The target is the Fam-a protein from Plasmodiidae, or possibly one domain of it.

Target sequence: MYFNNLKDLSIPSYCLAKDLKNEQAKTIIECLPSYLKKKDNNLLINLRVKPNSKNTSIYFNADTEVLNINIQEQPVNNQSNVAIISYFSDILNLKKRDISIVAGLKSRDKVLMVSNISVEDLSNKINQNVE

Starting minibinder, 68 residues: SPEEWAREIVEALKRMYRRYGFLEVQVVIKKHSTEELRMLYDEARKGDDEDSKMVARLIRKELRKRAQ

Predicted starting complex, target first:
């Protein structure tokens, strides 16, 4: 897949794959992490909320390709949304104003929008903090 | 050729590891057949660099899991 329009969040960059002949290898390099999408100048994080935990933590299951967050609060509760924003502010070293929940405010399946961080930096910080 | 295919996939996994970390590499590894993983493991083992060793280690972990 080749495009001139870099604004499309899910479309891989051709530049990452230009030296490869193998289409599968190109796909691997051009894909974002499964839990991430780009939207304009922001990143979207897909989260699955697991309530009733004593500690806030993230874990990743490579079989489901889902980034999960354990929290004490129920996902329908606004306190869960506050807790999620605080946790990601801490681990990503971002201000809370740079993080918002843009979908799933009352759902176990939430989407966070984050600003002022690169895909690479975000990915590395997630990898450092998974259980 | 199978060798060229394996070399290109291993190099792609090494670039993904450097760019995104080991979680994304695990996702891609799990999408391959066991036969493909054996070929990729053999190719990754040829490298002495730390990235090749990491990729080989992750492939072997998946192969051992499938053998259970």
């Amino acid at each position: 897949m080749y495009f001139n329009n870099l604004k499309d969040l899910s479309i891989p960059s051709y530049c990452l794959a230009k030296d490869l002949k193998n289409e599968q290898a190109k796909t691997i390099i051009e894909c974002l992490p499964s839990y991430l999408k780009k939207k304009d100048n922001n990143l979207l994080i897909n989260l699955r909320v697991k309530p009733n935990s004593k500690n806030t933590s993230i874990y990743f299951n490579a079989d489901t390709e889902v980034l999960n967050i354990n929290i004490q609060e129920q996902p329908v509760n606004n306190q869960s949304n506050v807790a999620i924003i605080s946790y990601f502010s801490d681990i990503l070293n971002l201000k809370k104003r740079d993080i918002s929940i843009v979908a799933g405010l009352k759902s176990r399946d939430k989407v966070l929008m984050v600003s002022n961080i690169s895909v690479e930096d975000l990915s590395n910080k997630i990898n450092q903090n998974v259980e | 050729s199978p060798e060229e295919w394996a070399r290109e996939i291993v190099e792609a996994l090494k670039r993904m590891y450097r760019r995104y970390g080991f979680l994304e590499v695990q996702v891609v590894i799990k999408k391959h057949s066991t036969e493909e993983l054996r070929m990729l493991y053999d190719e990754a083992r040829k490298g002495d660099d730390e990235d090749s060793k990491m990729v080989a280690r992750l492939i072997r972990k998946e192969l051992r899991k499938r053998a259970q």

Every structure here is a model, and every binding outcome is a prediction drawn from it rather than a measurement.

## Step 1: positions 20, 26 and 51

Changing binder tyrosine 20 to phenylalanine, glutamine 26 to methionine and aspartate 51 to alanine gives a better predicted binder. Without its hydroxyl, the ring at position 20 in helix 1 still lies against target Pro33, Val119 and Ser123, and trades Leu32 for Glu120. In helix 2, Met26 settles onto target Ala62, which glutamine only grazed. Position 51 makes no lasting contact either way. The less polar side chains at 20 and 26 may suit these surfaces, though neither is tested alone. This variant becomes the parent sequence.

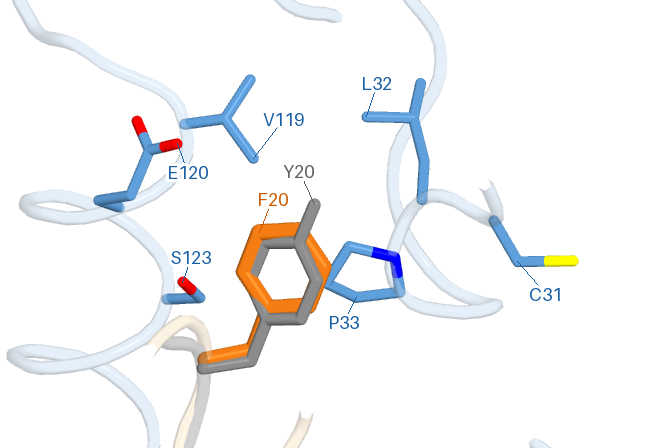
Tyrosine 20 to phenylalanine, with the old side chain gray, the new one orange and target residues, including Pro33, Val119 and Ser123, blue. In every panel, a dashed line is a polar contact in that particular model; some don't hold up in repeat predictions, and the text doesn't count them.

## Step 2: positions 22, 23 and 26

With phenylalanine 22 to lysine, leucine 23 to alanine and methionine 26 to glutamate, computed binding goes down sharply. In the parent sequence, these helix 2 residues cover target Phe60, Ala62, Asn127 and Val130. The variant cannot be placed reliably, but shrinking the leucine and adding charges nearby probably strips away useful nonpolar packing.

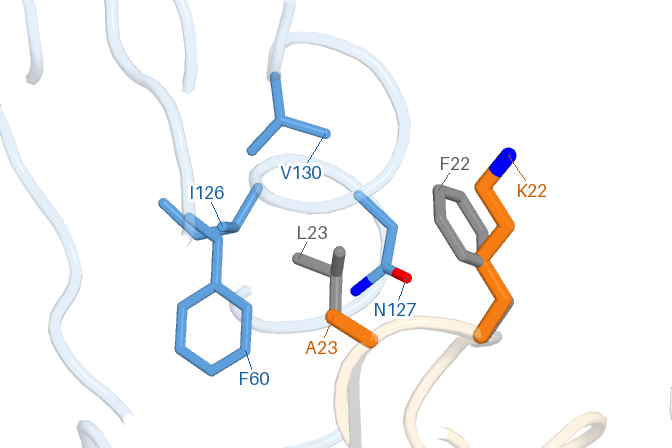
Leucine 23 to alanine and phenylalanine 22 to lysine, overlaid on the parent's pose near target Phe60, Asn127 and Val130.

## Step 3: positions 22 and 24

Phenylalanine 22 to tryptophan with glutamate 24 to tyrosine is computed to be strongly unfavorable. At the start of helix 2, the parent's Phe22 rests on target Asn127, while its Glu24 touches target Pro33 and hydrogen bonds to Ser34. Larger rings may crowd this area, although there is no dependable model to show it.

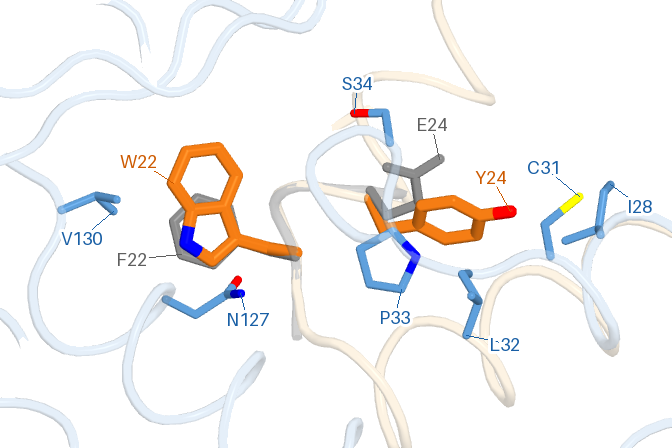
Glutamate 24 to tyrosine and phenylalanine 22 to tryptophan, overlaid near target Pro33, Ser34 and Asn127.

## Step 4: positions 5, 9 and 23

The edits are tryptophan 5 to leucine, isoleucine 9 to tyrosine and leucine 23 to phenylalanine, and predicted affinity decreases greatly. Binder Trp5 normally hydrogen bonds to target Gln24, which a leucine side chain cannot do. Binder Ile9 fits against the target helix at Gln24, Ala25 and Ile28, and binder Leu23 meets target Phe60. Aromatic rings could be too bulky at either spot, but the variant's placement is uncertain.

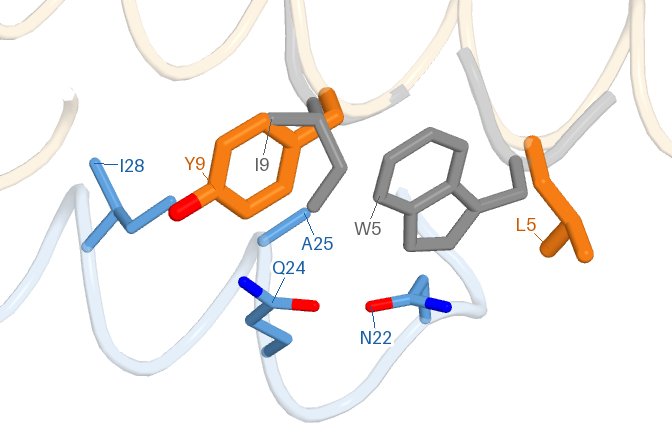
Isoleucine 9 to tyrosine and tryptophan 5 to leucine, overlaid near target Gln24, Ala25 and Ile28.

## Step 5: positions 23 and 30

Leucine 23 to isoleucine plus lysine 30 to serine makes a poorer predicted binder. Ile23 keeps the same target partners, Phe60, Asn127 and Val130. Ser30, however, loses the salt bridge to target Asp63 and hardly reaches Ala62, which binder Val27 also stops touching. The missing charge pair is the most visible explanation, though isoleucine's different branching could contribute.

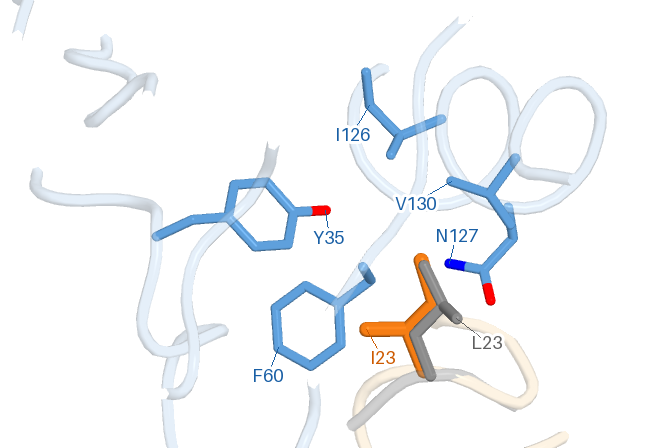
Leucine 23 to isoleucine beside target Phe60, Asn127 and Val130.

## Step 6: positions 12, 16 and 27

After alanine 12 to tryptophan, methionine 16 to leucine and valine 27 to phenylalanine, the modelled interface deteriorates severely. The parent's small Ala12 sits against target Ala25, Ile28 and Ile29, and its Met16 also touches Ile28. On helix 2, Val27 meets target Phe60, Ala62 and Glu65. No trustworthy arrangement emerges for the variant, plausibly because large rings at 12 and 27 hold the helices away from the target.

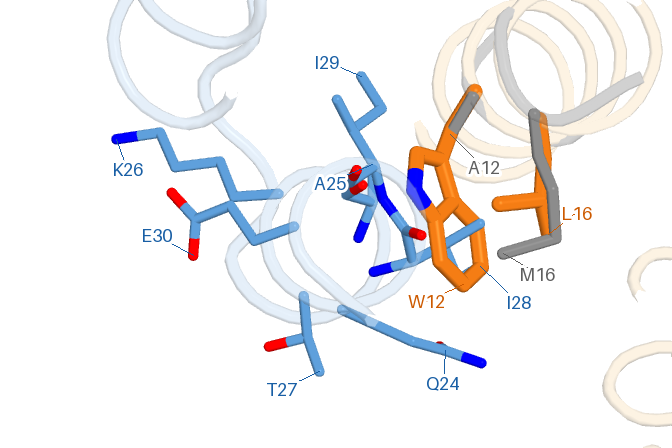
Alanine 12 to tryptophan and methionine 16 to leucine, overlaid near target Ala25, Ile28 and Ile29.

## Step 7: positions 8 and 19

Glutamate 8 to glutamine and arginine 19 to glutamine together give a far poorer predicted binder. In helix 1 of the parent sequence, Glu8 hydrogen bonds to the target backbone at Lys21 and Asn22, and Arg19 forms a salt bridge with target Glu120. The new contacts are unresolved. Glutamine is polar but neutral, so the result suggests that charge matters at one or both sites.

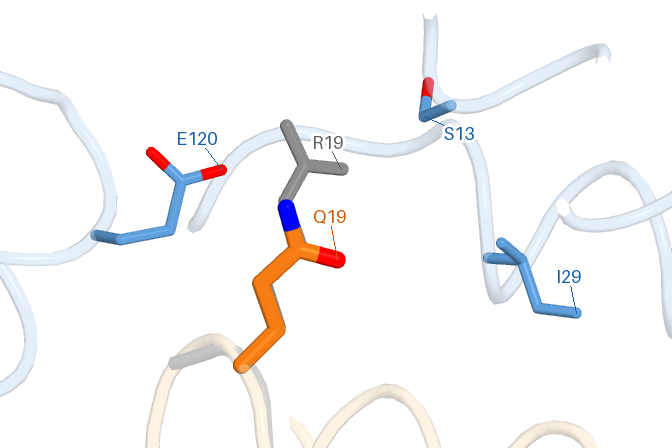
Arginine 19 to glutamine, overlaid near target Ile29 and Glu120.

## Step 8: positions 8 and 22

When the edits are glutamate 8 to aspartate and phenylalanine 22 to aspartate, computed binding goes down. Asp8 keeps the charge but is one carbon shorter. It still touches target Asn22, yet loses the backbone hydrogen bonds and the packing on Leu20 and Lys21. Binder Asp22 only brushes target Asn127, giving up the backbone hydrogen bond there. Both reach at 8 and nonpolar bulk at 22 may matter.

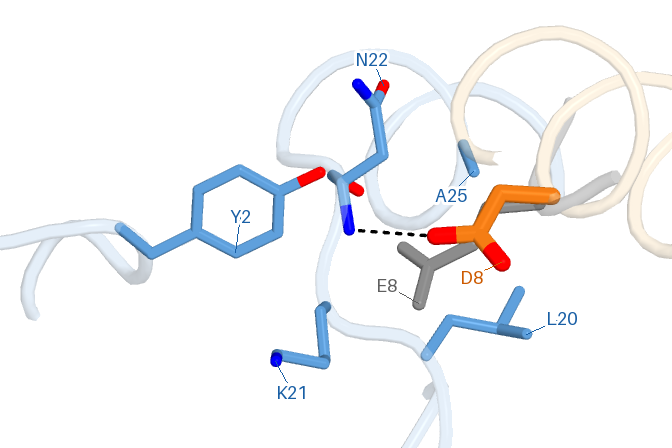
Glutamate 8 to aspartate beside target Leu20, Lys21 and Asn22.

## Step 9: positions 24 and 65

With glutamate 24 to leucine and lysine 65 to tyrosine, predicted affinity increases. Leu24 gives up the hydrogen bonds to target Ser34 and lies along Cys31, Leu32 and Pro33, a nonpolar stretch of loop. Binder Met16 and Phe20 gain contacts with that stretch too. In helix 4, Tyr65 loses the salt bridge to target Asp63 and finds no lasting replacement, so hydrophobic packing around 24 seems the likelier source of the gain. Both edits enter the parent sequence.

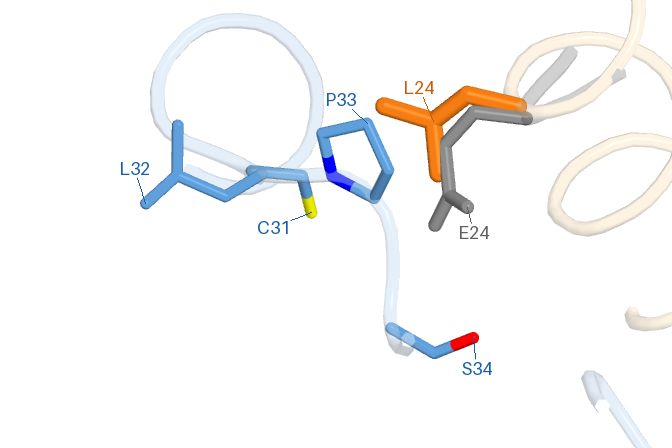
Glutamate 24 to leucine beside target Cys31, Leu32, Pro33 and Ser34.

## Step 10: positions 9, 20 and 31

Combining isoleucine 9 to leucine, phenylalanine 20 to isoleucine and lysine 31 to glutamate is computed to be highly unfavorable. The parent's Lys31, at the end of helix 2, pairs with target Glu65, so an acid there probably turns attraction into repulsion. The other edits reshape nonpolar side chains facing target Ile28 and Ser123. Without a credible complex, their share is unknown.

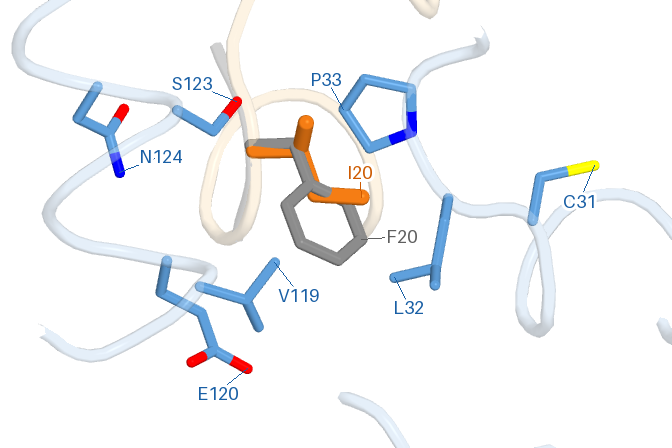
Phenylalanine 20 to isoleucine, overlaid near target Leu32, Pro33 and Ser123.

## Step 11: positions 12 and 20

Alanine 12 to proline is paired with phenylalanine 20 to histidine, and computed binding goes down steeply. Proline lacks the backbone hydrogen a helix needs and may distort helix 1 just where it meets target Ala25 and Ile28. Histidine brings polarity toward target Leu32, Pro33 and Val119. Both explanations rest on the parent's structure, since the variant has no well-defined position.

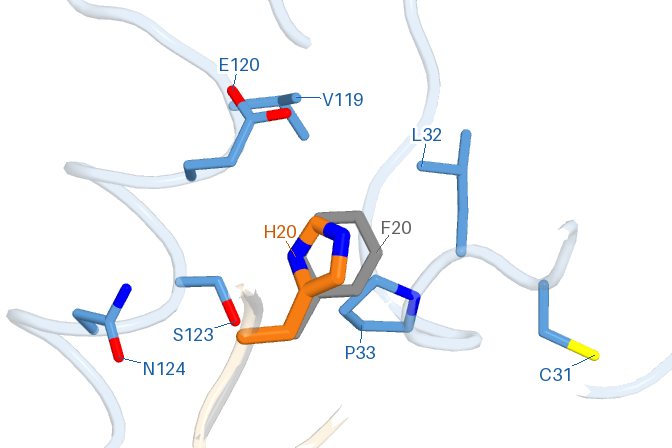
Phenylalanine 20 to histidine, overlaid near target Leu32, Pro33 and Val119.

## Step 12: positions 16 and 19

Methionine 16 to tryptophan with arginine 19 to tyrosine yields a much poorer predicted binder. The flexible Met16 of helix 1 fits against target Ile28 and Cys31, where a rigid double ring may not. Tyrosine would remove a like-charge approach to target Lys38, but also the salt bridge with Glu120. How the variant sits remains unclear.

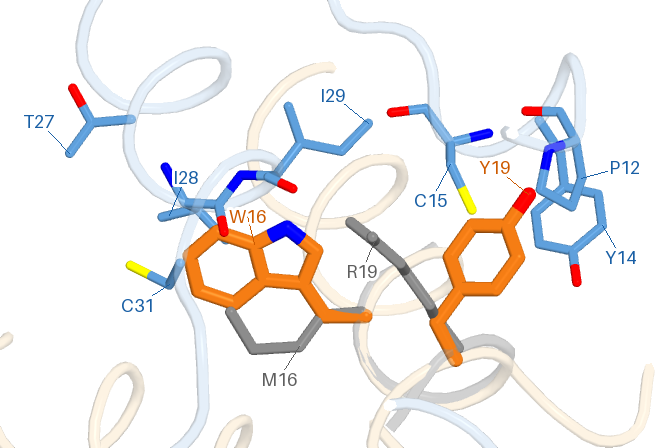
Arginine 19 to tyrosine and methionine 16 to tryptophan, overlaid near target Cys15, Ile28 and Cys31.

## Step 13: positions 18, 20 and 22

Following arginine 18 to methionine, phenylalanine 20 to arginine and phenylalanine 22 to threonine, predicted affinity decreases sharply. The parent's Arg18 leans on target Tyr14, and its two phenylalanines cover a patch that includes target Leu32, Val119 and Val130. The model settles on no reliable complex. Putting a charge on that patch while removing both rings is a plausible cause.

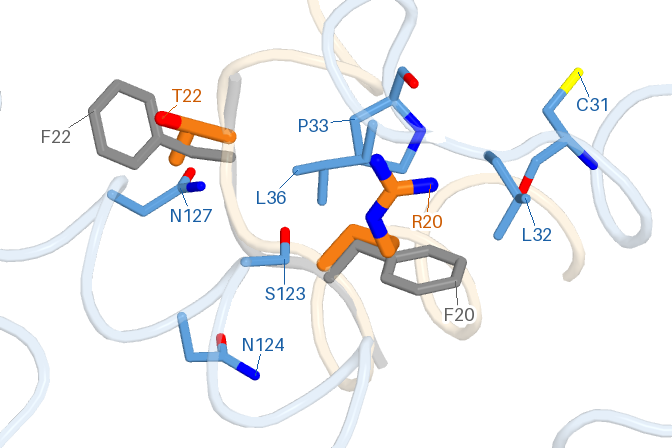
Phenylalanine 20 to arginine and phenylalanine 22 to threonine, overlaid near target Leu32, Ser123 and Asn127.

## Step 14: positions 20 and 32

With phenylalanine 20 to leucine and histidine 32 to arginine, the modelled interface improves. Binder Leu20 keeps the backbone hydrogen bonds to target Ser123 and Asn127, though its packing narrows to Ser123. In the loop after helix 2, Arg32 loses histidine's hydrogen bond to target Gln24, while binder Met26 regains contact with target Ala62. These changes are mostly losses and do not readily explain the gain. Both edits are carried forward in the parent sequence.

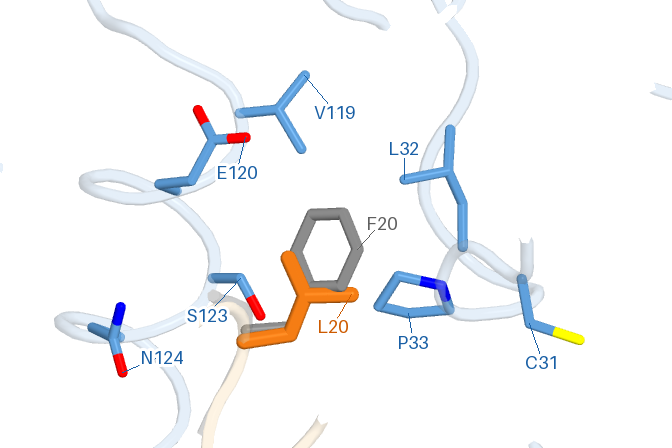
Phenylalanine 20 to leucine beside target Pro33, Val119 and Ser123.

## Step 15: positions 9, 19 and 21

Isoleucine 9 to threonine, arginine 19 to phenylalanine and glycine 21 to phenylalanine are jointly computed to be very unfavorable. Threonine offers less nonpolar surface to target Ala25 and Ile28, and phenylalanine cannot form a salt bridge with target Glu120. Binder Gly21 lies in the turn between helices 1 and 2, skimming target Asn124 and Asn127, where a ring could strain the backbone or clash. The resulting model is too uncertain to separate these possibilities.

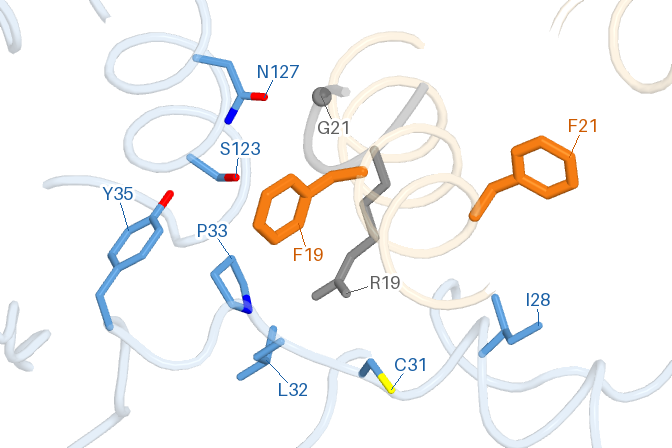
Arginine 19 to phenylalanine and glycine 21 to phenylalanine, overlaid near target Leu32, Ser123 and Asn127.

## Step 16: positions 4, 15 and 30

Three charge reversals, glutamate 4 to lysine, arginine 15 to glutamate and lysine 30 to glutamate, produce a far poorer predicted binder. Binder Glu4 has no regular target partner, but Arg15 and Lys30 form salt bridges with target Asp19 and Asp63, respectively. The variant's geometry is undetermined, though acids facing those aspartates would probably be repelled.

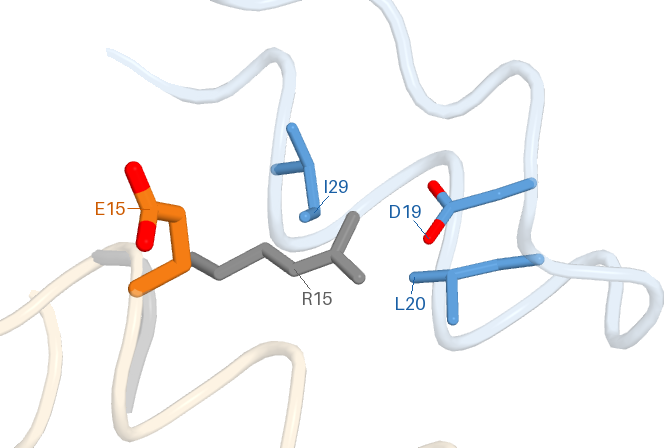
Arginine 15 to glutamate, overlaid near target Asp19, Leu20 and Ile29.

## Step 17: positions 20 and 24

Leucine 20 to phenylalanine and leucine 24 to glutamate restore two earlier residues, and computed binding goes down greatly. Phe20 again spreads over target Leu32, Pro33 and Val119, but lacks the backbone hydrogen bond to Ser123. Binder Glu24 recovers its hydrogen bonds to target Ser34 while leaving Cys31 and Leu32. Along helix 1, Leu13 also comes off target Ile28, and Arg15 off target Leu20. This supports the two binder leucines as a pair, without showing how much each supplies.

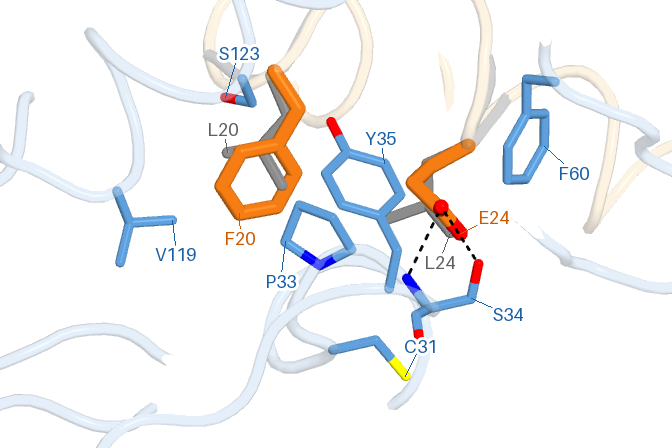
Leucine 20 to phenylalanine and leucine 24 to glutamate beside target Pro33, Ser34, Val119 and Ser123.

## Step 18: positions 19 and 32

After arginine 19 to valine and arginine 32 to glutamate, the modelled interface deteriorates badly, leaving no convincing placement. Binder Arg32 has no stable target contact to lose, so suspicion falls on removing the salt bridge between Arg19 and target Glu120. That reading fits the glutamine, tyrosine and phenylalanine variants at 19 as well, although each comes with other edits.

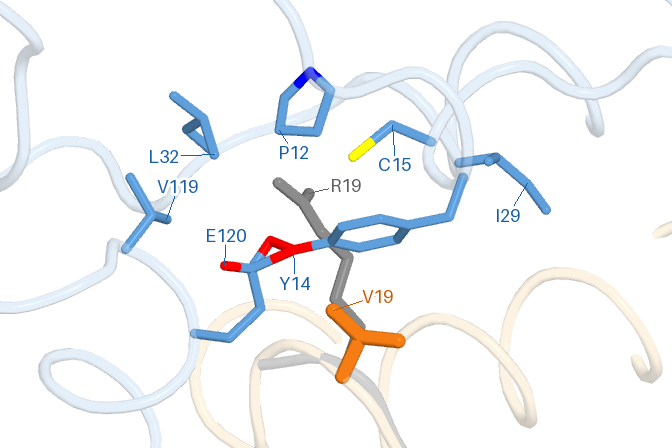
Arginine 19 to valine, overlaid near target Cys15, Val119 and Glu120.

## Step 19: positions 21 and 30

Glycine 21 to tyrosine comes with lysine 30 to tyrosine, and predicted affinity decreases steeply. The first edit puts a ring into the binder's turn beside target Asn124 and Asn127, and the second removes the charge that pairs with target Asp63. The new contacts cannot be read with confidence, but either change could be costly, in line with steps 15 and 5.

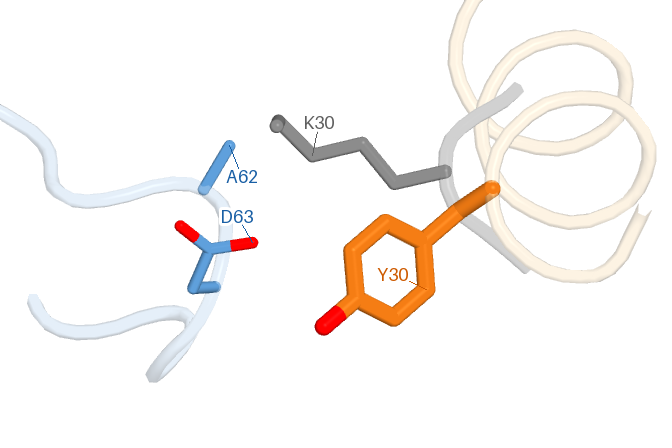
Lysine 30 to tyrosine, overlaid near target Ala62 and Asp63.

## The resulting design and what the target wants

The best design overall is the one from step 14, a far better predicted binder than the start. It differs from the start by Leu20, Leu24, Met26, Arg32, Ala51 and Tyr65.

Final sequence: SPEEWAREIVEALKRMYRRLGFLLVMVVIKKRSTEELRMLYDEARKGDDEASKMVARLIRKELRYRAQ

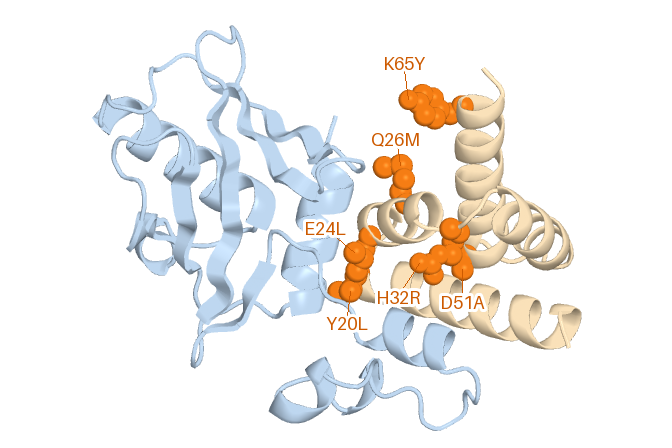
The whole final complex, with the target pale blue, the binder pale orange and the side chains that differ from the start as orange spheres.

The predictions favor a nonpolar face of moderate bulk on binder helices 1 and 2, although grouped edits make each position's preference an inference. Binder Ile9, a small Ala12, Leu13, Met16 and Val28 gather around target Ile28. Binder Leu23 and Val27 cover target Phe60, with Phe22 on target Asn127 and Met26 on target Ala62. Leucines at 20 and 24 are the preferred pair against target Ser123 and the loop from Cys31 to Pro33.

Around that face, the models favor long, positive side chains at binder positions 15, 19, 30 and 31, opposite target Asp19, Glu120, Asp63 and Glu65, respectively. They also favor a glutamate at 8, long enough to reach the target backbone, and retain tryptophan at 5 as a hydrogen bond donor to target Gln24. The predictions argue against removing or reversing those charges, placing large rings at 9, 12, 16, 21 or 27, putting proline into helix 1, and making positions 20 or 22 strongly polar.